The target is a DUF424 domain-containing protein from unclassified Candidatus Bathyarchaeota: MSEVYLRTSKHGRDTLVAVCDAELLGQTLKGGRVPFKVSEEFYKGIPGNIEEAIEAMHHATICNLVGKRIVEAAIDKKLVHSKAVIYFGDTPHAQIVKL

Starting antibody Fv, with heavy (HC) and light (LC) chains each numbered sequentially: VH: QITLKESGPTLVKPTQTLTLTCTFSGFSLDGGDVLMSWIRQPPGKALEWLASIYWDDGTANNPSLKSRLTVTKDTSKNQVVLTMTNMDPVDTATYYCARLLYLGQGPKAFDIWGQGTLVTVSS VL: DIQMTQSPSSLSTSVGDRVTITCRASQDIFDALAWYQQKPGKAPKLLIYAADNLESGVASRFSGSGSGTDFTFTISSLQPEDVATYFCQQSLVYPFTFGQGTKLEIK

In silico complex, binder last:
């Protein structure tokens, strides 16, 4: 079983990497300011592992992450500051834009 | 109750620097789930996003205006400040501050707007 | 930058009619699209986010649909208070960009 779904796409000058923990795909997360849909249109890329996702993030200009596994790994690699993480119940989400 | 209000000069001369202040209440910027943003609308034209500022003072600026824009905040005063250098008549617009609710699949949208302030740039 | 092309630029129709406004993005933006209503002299008001999610407190006659590059905004039964200009906006990448707007009037 894959750990995450990983999608890479190009949008002009930007490379977007979208990653969700695999079990979250298609779910609606509650407990935040608004419900969060882990939409297949946005997050359903190729199945993969955390290391593959982290490698893709290094080459991205925008990273969009949802799930405990991927967000904690991104914090450990100093790609996301823990204060930039928002929560839906216990489920973290973060977006990184290279400035 | 959430409120945003823009304040600053309504008339500036070409080449002058514009400074606008957005004063907000009813929410905090010390979490990562909202950003404060500046957006302008020239008369009869589309809205143009200028800049957003994060809780950690990181900023994203419209690249077409990047060198002219500075956004800062003072959380103790609940204020966000836009500074825009070298004003020109084409910069005449209504300037809004807006809250960007940063949830889900990236920024959700600008969910709360100030009333806006018209800034006219003329000799 | 992602260009947002809105049509029609203006629309005049009757109370009770179904209104449809379209928005096209120059690149795939998935569902990262919002719709706003702006009345003369007022700030925009968020109606719909993420293509099809109705903002809290917004009347149920408003709806959105689409993904990718083609998006539709619908008012199921036009009311007098819906006279306004409507804008789409992409929220996928910086700079965020807006459509030119659709001015909606009642005959």
């Amino acid at each position: 079983m894959s750990e995450v779904y990983l999608r890479t796409s190009k949008h002009g000058r930007d490379t977007l990497v979208a990653v969700c923990d695999a079990e979250l795909l298609g779910q609606t997360l509650k407990g935040g300011r608004v419900p969060f849909k882990v939409s297949e249109e946005f997050y359903k890329g190729i199945p993969g592992n955390i290391e593959e996702a982290i490698e893709a993030m290094h080459h991205a200009t925008i990273c969009n992450l949802v799930g405990k596994r991927i967000v904690e790994a991104a914090i450990d690699k100093k790609l996301v500051h823990s204060k930039a993480v928002i929560y839906f119940g216990d489920t973290p989400h973060a977006q990184i834009v290279k400035l | 109750q959430i409120t945003l209000k823009e304040s600053g000069p309504t008339l500036v001369k070409p080449t002058q620097t514009l400074t606008l202040t957005c004063t907000f209440s009813g929410f905090s910027l010390d979490g990562g789930d909202v950003l404060m943003s500046w957006i302008r609308q020239p008369p009869g034209k589309a809205l143009e996003w200028l800049a957003s500022i994060y809780w950690d003072d990181g900023t994203a600026n419209n690249p077409s205006l990047k060198s002219r824009l500075t956004v800062t905040k003072d959380t103790s005063k609940n204020q966000v400040v836009l500074t825009m250098t070298n004003m020109d008549p084409v910069d005449t617009a209504t300037y809004y501050c807006a809250r960007l609710l940063y949830l889900g699949q990236g920024p959700k949208a600008f969910d709360i707007w100030g009333q806006g302030t018209l800034v006219t740039v003329s000799s | 930058d992602i260009q947002m092309t809105q049509s029609p630029s203006s629309l005049s129709t009757s109370v009770g009619d179904r209104v449809t406004i379209t928005c096209r993005a120059s690149q795939d933006i998935f569902d990262a699209l919002a719709w706003y209503q702006q009345k003369p002299g007022k700030a925009p008001k968020l109606l719909i986010y993420a293509a099809d999610n109705l903002e809290s407190g917004v009347a149920s006659r408003f709806s959105g649909s689409g993904s990718g590059t083609d998006f539709t905004f619908t008012i199921s039964s036009l009311q007098p208070e819906d006279v306004a200009t409507y804008f789409c906006q992409q929220s996928l990448v910086y700079p965020f960009t807006f459509g030119q707007g659709t001015k909606l009037e009642i005959k």

All structures and binding effects described here are computed, not measured.

The first mutant, HC p.Gly58Lys in CDR-H2, is predicted to be very helpful and becomes the running best. Both the glycine and the lysine only graze target Leu99, so the contacts don't explain the gain. Replacing glycine restricts the backbone and lysine adds a positive charge, but a role for either is conjecture.

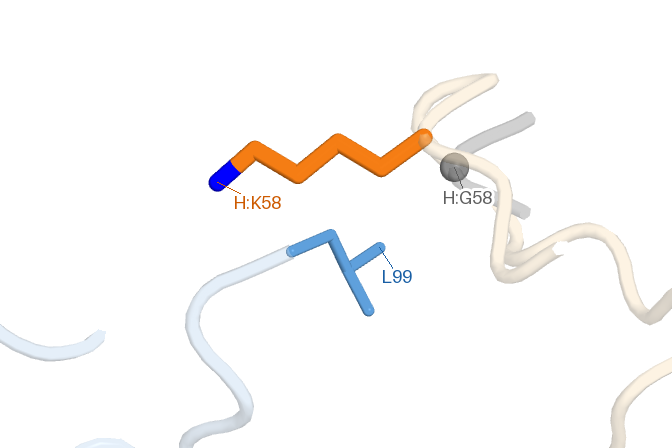
HC p.Gly58Lys near target Leu99, with the old residue in gray, the new one in orange and the target in blue. Throughout, dashed lines are the polar contacts of just the one model drawn; the description keeps to bonds found in a majority of the models.

In CDR-L1, LC p.Gln27Ser is predicted to be harmless, with no real gain, so the glutamine stays. Gln27 rests against target His11 and hydrogen bonds to the backbone of target Gly12, whereas the shorter serine makes no lasting contact. Those interactions therefore seem to contribute little.

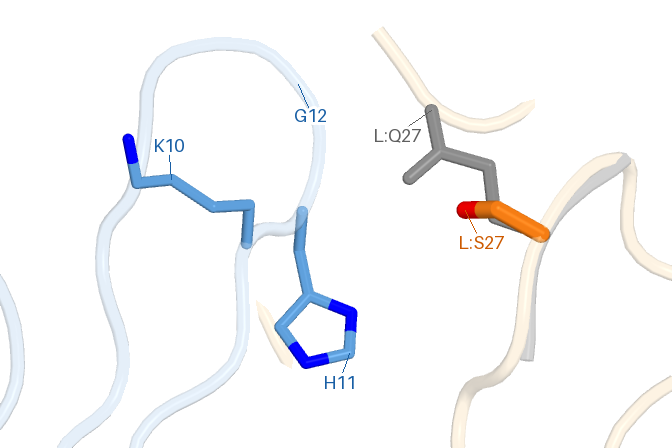
LC p.Gln27Ser beside target Lys10, His11 and Gly12.

HC p.Trp55Thr is predicted to be very harmful and is discarded. The CDR-H2 tryptophan lies against target His81 and Lys83, while threonine holds no steady contact, and neighboring HC Tyr54 also loses its packing with target Leu99. A broad indole can cover a histidine ring and the aliphatic stretch of a lysine, which a small branched side chain probably cannot.

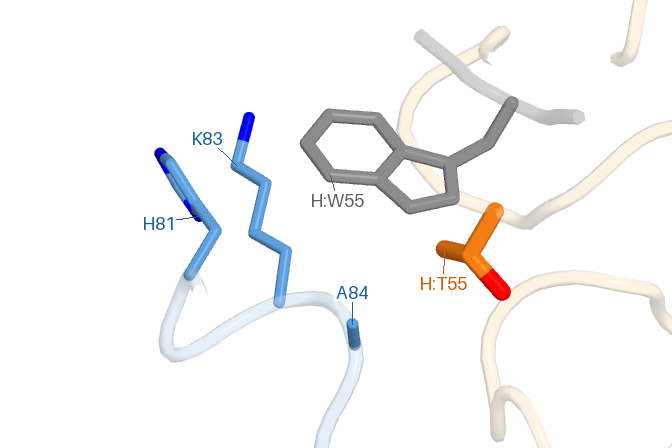
HC p.Trp55Thr with target His81, Lys83 and Ala84.

An aromatic substitution at the same position, HC p.Trp55Tyr, is also predicted to be very harmful. Tyrosine meets target Ala84 in place of His81 and Lys83. CDR-H3 contacts shift too: HC Leu103 and Gly104 pick up target Phe88 and Asn64, respectively, while HC Gln105 leaves target Phe36 and Tyr43. An aromatic ring alone apparently isn't enough, and the tryptophan is retained.

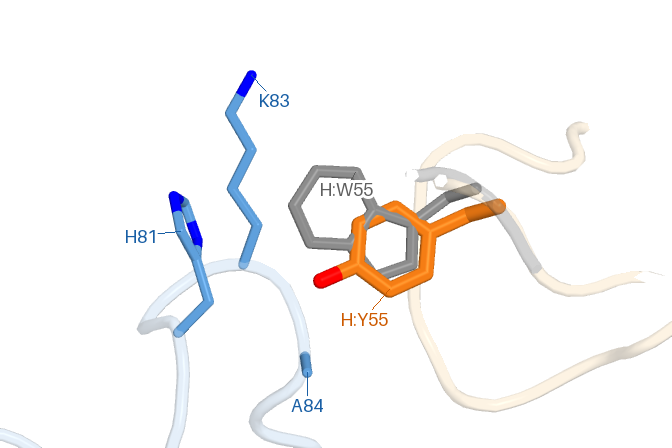
Target His81, Lys83 and Ala84 around HC p.Trp55Tyr.

HC p.Lys108Tyr, in CDR-H3, is predicted to be helpful and joins HC Lys58 in the running best. The lysine hydrogen bonds to target Gln95, whereas the tyrosine only brushes target Gln95 and Val97 in this model, and HC Leu103 loses contact with target Val34. These changes don't account for an improvement, although a neutral ring may suit that uncharged patch better than an ammonium group does.

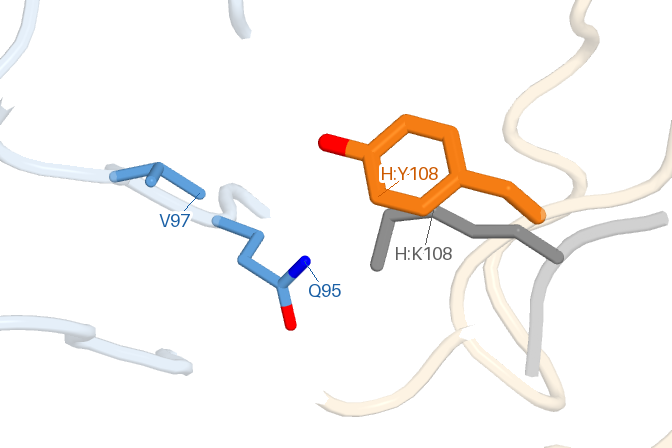
HC p.Lys108Tyr next to target Gln95 and Val97.

Elsewhere in CDR-H3, HC p.Tyr102Ala is predicted to be very harmful and is not kept. Tyr102 does two jobs, hydrogen bonding to target Asn64 and His93 while packing against target Ile86, His93 and Gln95. Alanine keeps just a faint touch on Ile86. This strand surface mixes polar and nonpolar groups, which plausibly favors a large ring with a polar tip.

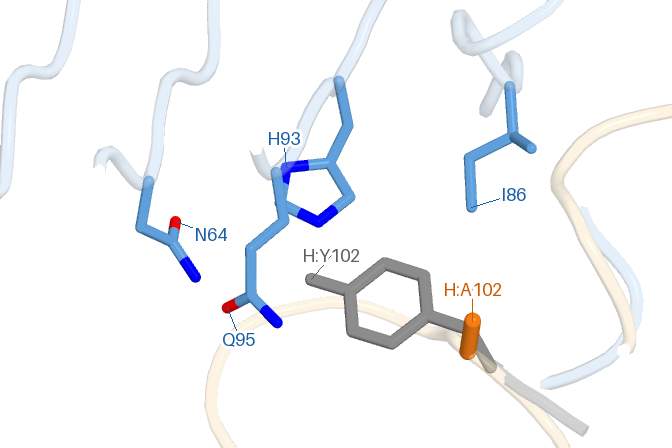
HC p.Tyr102Ala facing target Asn64, Ile86, His93 and Gln95.

Removing a hydroxyl from CDR-H2 with HC p.Tyr54Phe is predicted to be very harmful, so the running best is unchanged. Both rings sit against target Leu99, leaving no lost contact to blame. The hydroxyl might support the loop's conformation or keep the ring's edge solvated, but the contacts demonstrate neither.

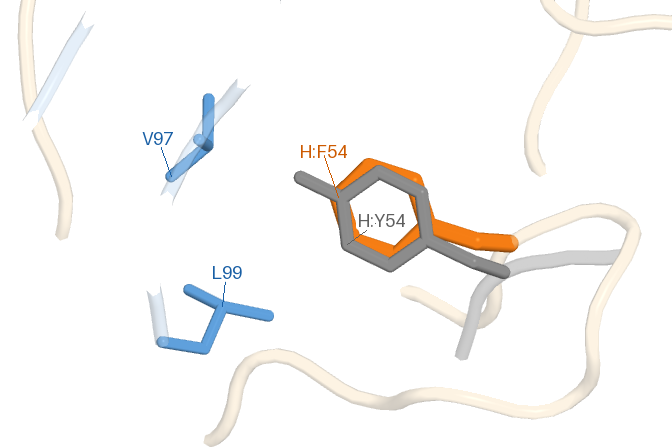
HC p.Tyr54Phe alongside target Val97 and Leu99.

The CDR-L2 mutant LC p.Asp52Gly is predicted to be harmless but no better, and it isn't carried forward. Neither residue has a persistent contact with the target, which fits the tolerance. A salt bridge appears elsewhere, between HC Asp33 and target Arg33, without any net benefit.

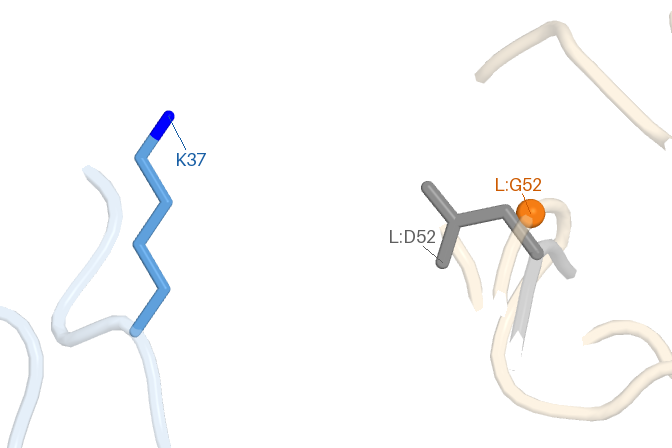
LC p.Asp52Gly shown with target Lys37.

HC p.Asp33Phe in CDR-H1 is predicted to be very harmful and is dropped. Aspartate and phenylalanine both pack against target Ile86, so the direct comparison reveals little. However, the aspartate pairs with target Arg33 in some models, including that of the starting design, where HC Arg99 also lies near that arginine. My inference is that a negative charge is useful between these positive groups, and phenylalanine cannot supply it.

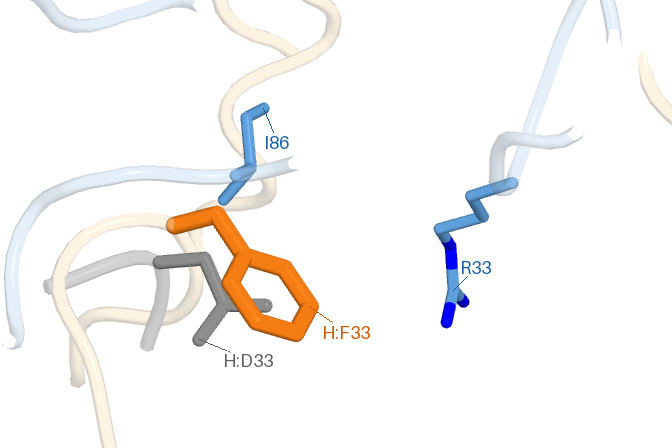
HC p.Asp33Phe near target Arg33 and Ile86.

Back in CDR-H3, HC p.Gln105Pro is predicted to be harmful and is set aside. The glutamine only skims target Pro35, Phe36 and Lys37, while proline settles against target Phe36 and Tyr43, and the HC Asp33 salt bridge to target Arg33 appears. Extra contact need not mean a better design. Proline restricts the backbone and removes its amide hydrogen, which may cost more than the packing returns.

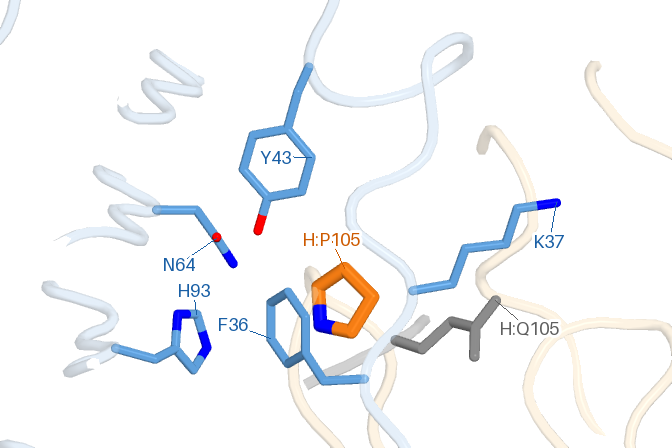
HC p.Gln105Pro, with the old binder overlaid on the new pose, among target Phe36, Lys37, Tyr43, Asn64 and His93.

HC p.Tyr102Leu is predicted to be harmful, and the tyrosine stays. Leucine gives up the hydrogen bonds to target Asn64 and His93, and the ring's packing shrinks to a glancing contact with target Ile86. LC Val93 also moves from target Asp14 to His11, and LC Gln27 loses its bond to target Gly12. The penalty is smaller than with alanine, perhaps because hydrophobic bulk partly stands in for the ring.

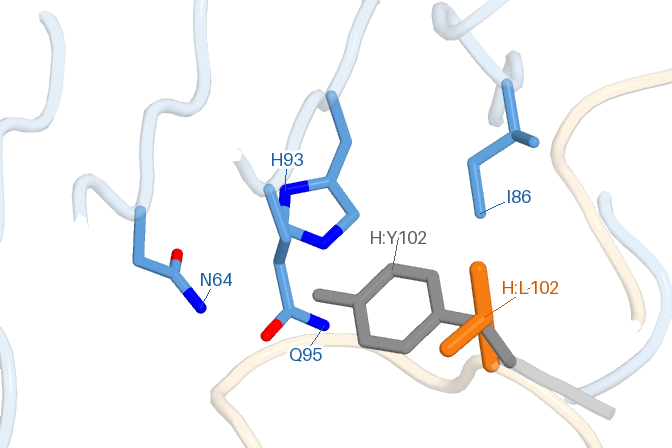
Target Asn64, Ile86, His93 and Gln95 around HC p.Tyr102Leu.

With HC p.Tyr102Ser, the change is predicted to be very harmful and is not adopted. Serine hydrogen bonds to target Gln95, and the HC Gly104 backbone bonds to target His93, but the tyrosine's own bonds and packing are gone. HC Trp55 also loses target Lys83, and LC Gln27 loses target Gly12. A hydroxyl without the ring's reach and surface appears to be a poor replacement.

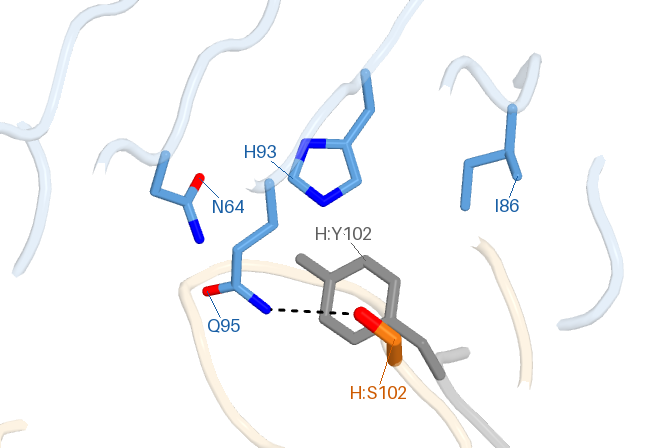
HC p.Tyr102Ser with target Asn64, Ile86, His93 and Gln95.

HC p.Gln105Gly is predicted to be helpful and enters the running best alongside HC Lys58 and Tyr108. The glutamine's marginal contacts give way to a backbone hydrogen bond with target His93. HC Asp33 pairs with target Arg33 and HC Leu103 regains target Val34, although a backbone bond between HC Gly32 and target Lys83 is lost. Given the proline result, glycine's freedom and small size may let the loop seat more comfortably.

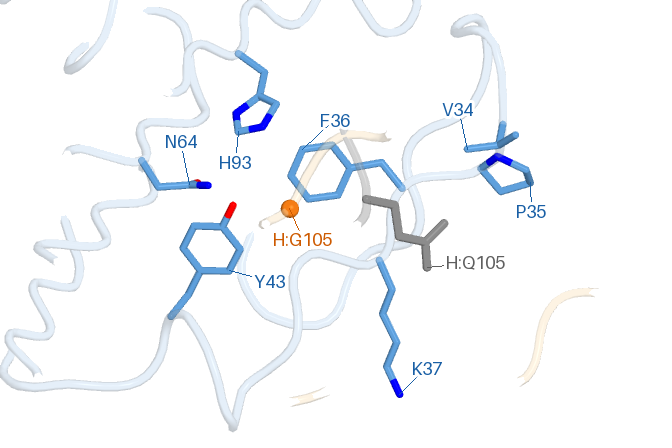
HC p.Gln105Gly amid target Val34, Pro35, Phe36, Lys37, Tyr43, Asn64 and His93.

Replacing that glycine through HC p.Gly105Tyr is predicted to be very harmful, so glycine remains. The mutant keeps the backbone bond to target His93, adds another to Asn64, and lays its ring against target Phe36, Phe42 and Tyr43. Nothing in those contacts explains the loss. Strain or crowding is possible, and as with proline, reaching this aromatic patch brings no net reward.

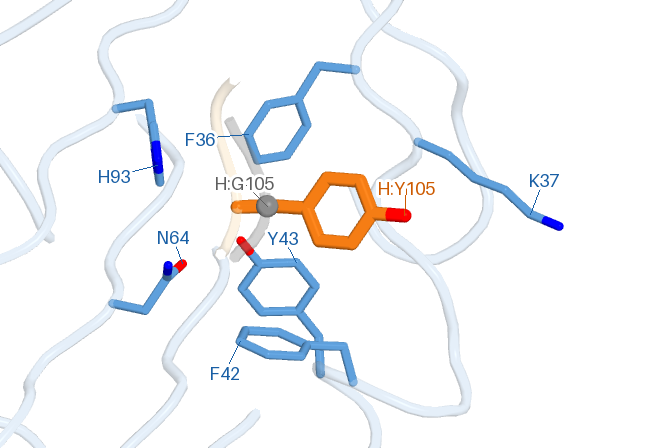
HC p.Gly105Tyr beside target Phe36, Lys37, Phe42, Tyr43, Asn64 and His93.

In CDR-H2, HC p.Trp55Asp is predicted to be very harmful and is discarded. Aspartate could in principle pair with target Lys83, but it makes no stable contact, and the packing against target His81 and Lys83 disappears. HC Tyr102 also loses its hold on target Asn64 and His93, and new packing at target Arg33 and Gln95 doesn't compensate. Together with threonine and tyrosine, this suggests that the site depends on the indole's size and shape.

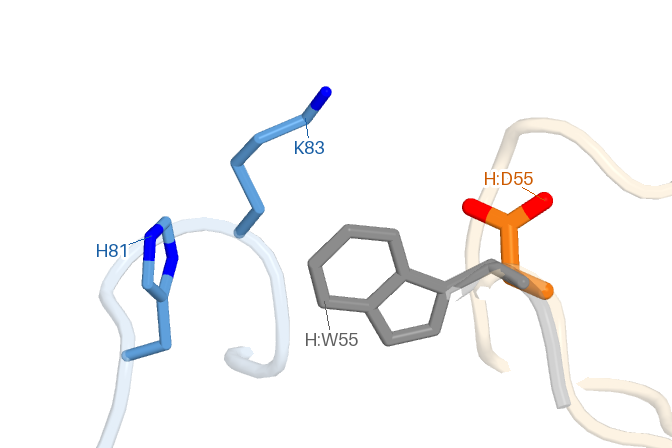
HC p.Trp55Asp next to target His81 and Lys83.

The substitution HC p.Tyr102Thr is predicted to be very harmful, leaving the running best as it is. Threonine hardly reaches target Ile86 and reproduces none of the tyrosine's hydrogen bonds. The HC Gly105 bond to target His93 and the LC Asp1 salt bridge to target Arg13 also vanish, while new contacts form with target Gln95, Leu16 and Ser39. Like alanine and serine, threonine is probably too short to span this site.

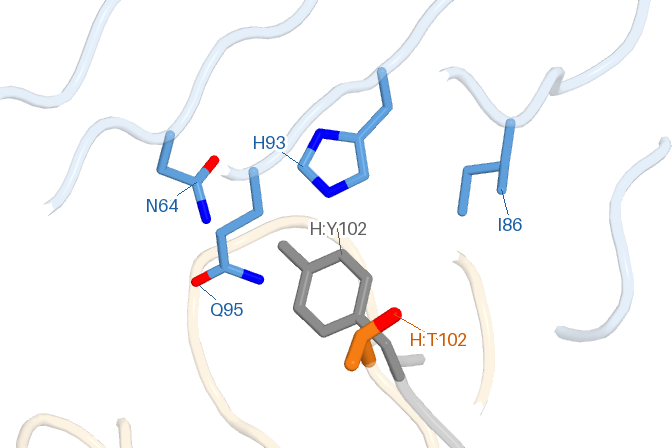
HC p.Tyr102Thr facing target Asn64, Ile86, His93 and Gln95.

Tried again with HC Tyr108 and Gly105 now in place, HC p.Tyr54Phe is predicted to be harmful, though less so than before, and is not kept. Either ring still contacts target Leu99, but LC Tyr94 loses its packing there, while HC Gly32 regains its backbone bond to target Lys83. The cause remains unclear, yet the hydroxyl is preferred in both backgrounds.

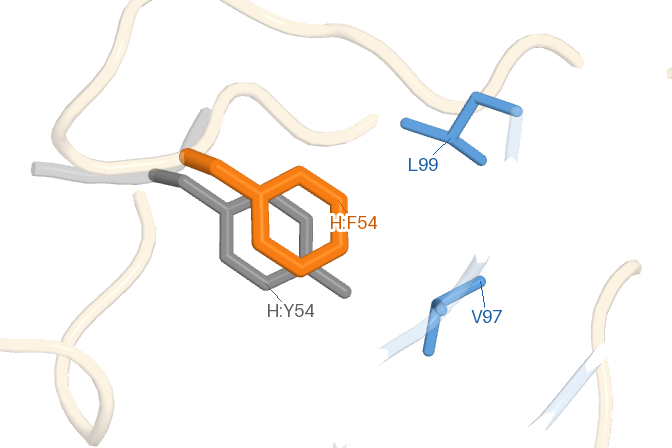
Target Val97 and Leu99 beside HC p.Tyr54Phe.

The best design overall carries HC p.Gly58Lys + p.Gln105Gly + p.Lys108Tyr. Its interface is modelled with confidence, and it is predicted to bind far better than the start.

Final sequence: VH: QITLKESGPTLVKPTQTLTLTCTFSGFSLDGGDVLMSWIRQPPGKALEWLASIYWDDKTANNPSLKSRLTVTKDTSKNQVVLTMTNMDPVDTATYYCARLLYLGGGPYAFDIWGQGTLVTVSS VL: DIQMTQSPSSLSTSVGDRVTITCRASQDIFDALAWYQQKPGKAPKLLIYAADNLESGVASRFSGSGSGTDFTFTISSLQPEDVATYFCQQSLVYPFTFGQGTKLEIK

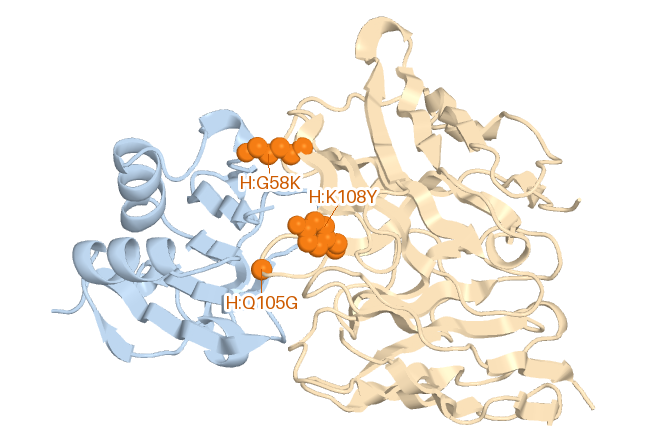
The whole final complex, with the target in pale blue, the binder in pale orange and side chains that differ from the start as orange spheres.

For this target, the predictions favor an interface built on specific heavy-chain aromatics. Keep tyrosine at HC 102, where it packs across target Ile86, His93 and Gln95 and hydrogen bonds to Asn64 and His93. Keep tryptophan at HC 55 against target His81 and Lys83, and tyrosine, hydroxyl included, at HC 54 against target Leu99. Aspartate is preferred over phenylalanine at HC 33, probably for its pairing with target Arg33.

Around those anchors, the models favor glycine at HC 105, with its backbone bonded to target His93, and tyrosine at HC 108, which hydrogen bonds to target Gln95 in the final model. Lysine at HC 58 is strongly favored over glycine, for reasons the contacts don't show. The light chain tolerates serine at 27 and glycine at 52, while its other contacts, such as LC Phe30 against target His11, Glu41 and Phe42, remain untested.

Avoid smaller side chains at HC 55 and 102, and proline or a bulky ring at HC 105. Be wary also of judging by resemblance or by added contacts, since conservative aromatic swaps at HC 54 and 55 and extra packing from HC 105 are all predicted to weaken binding.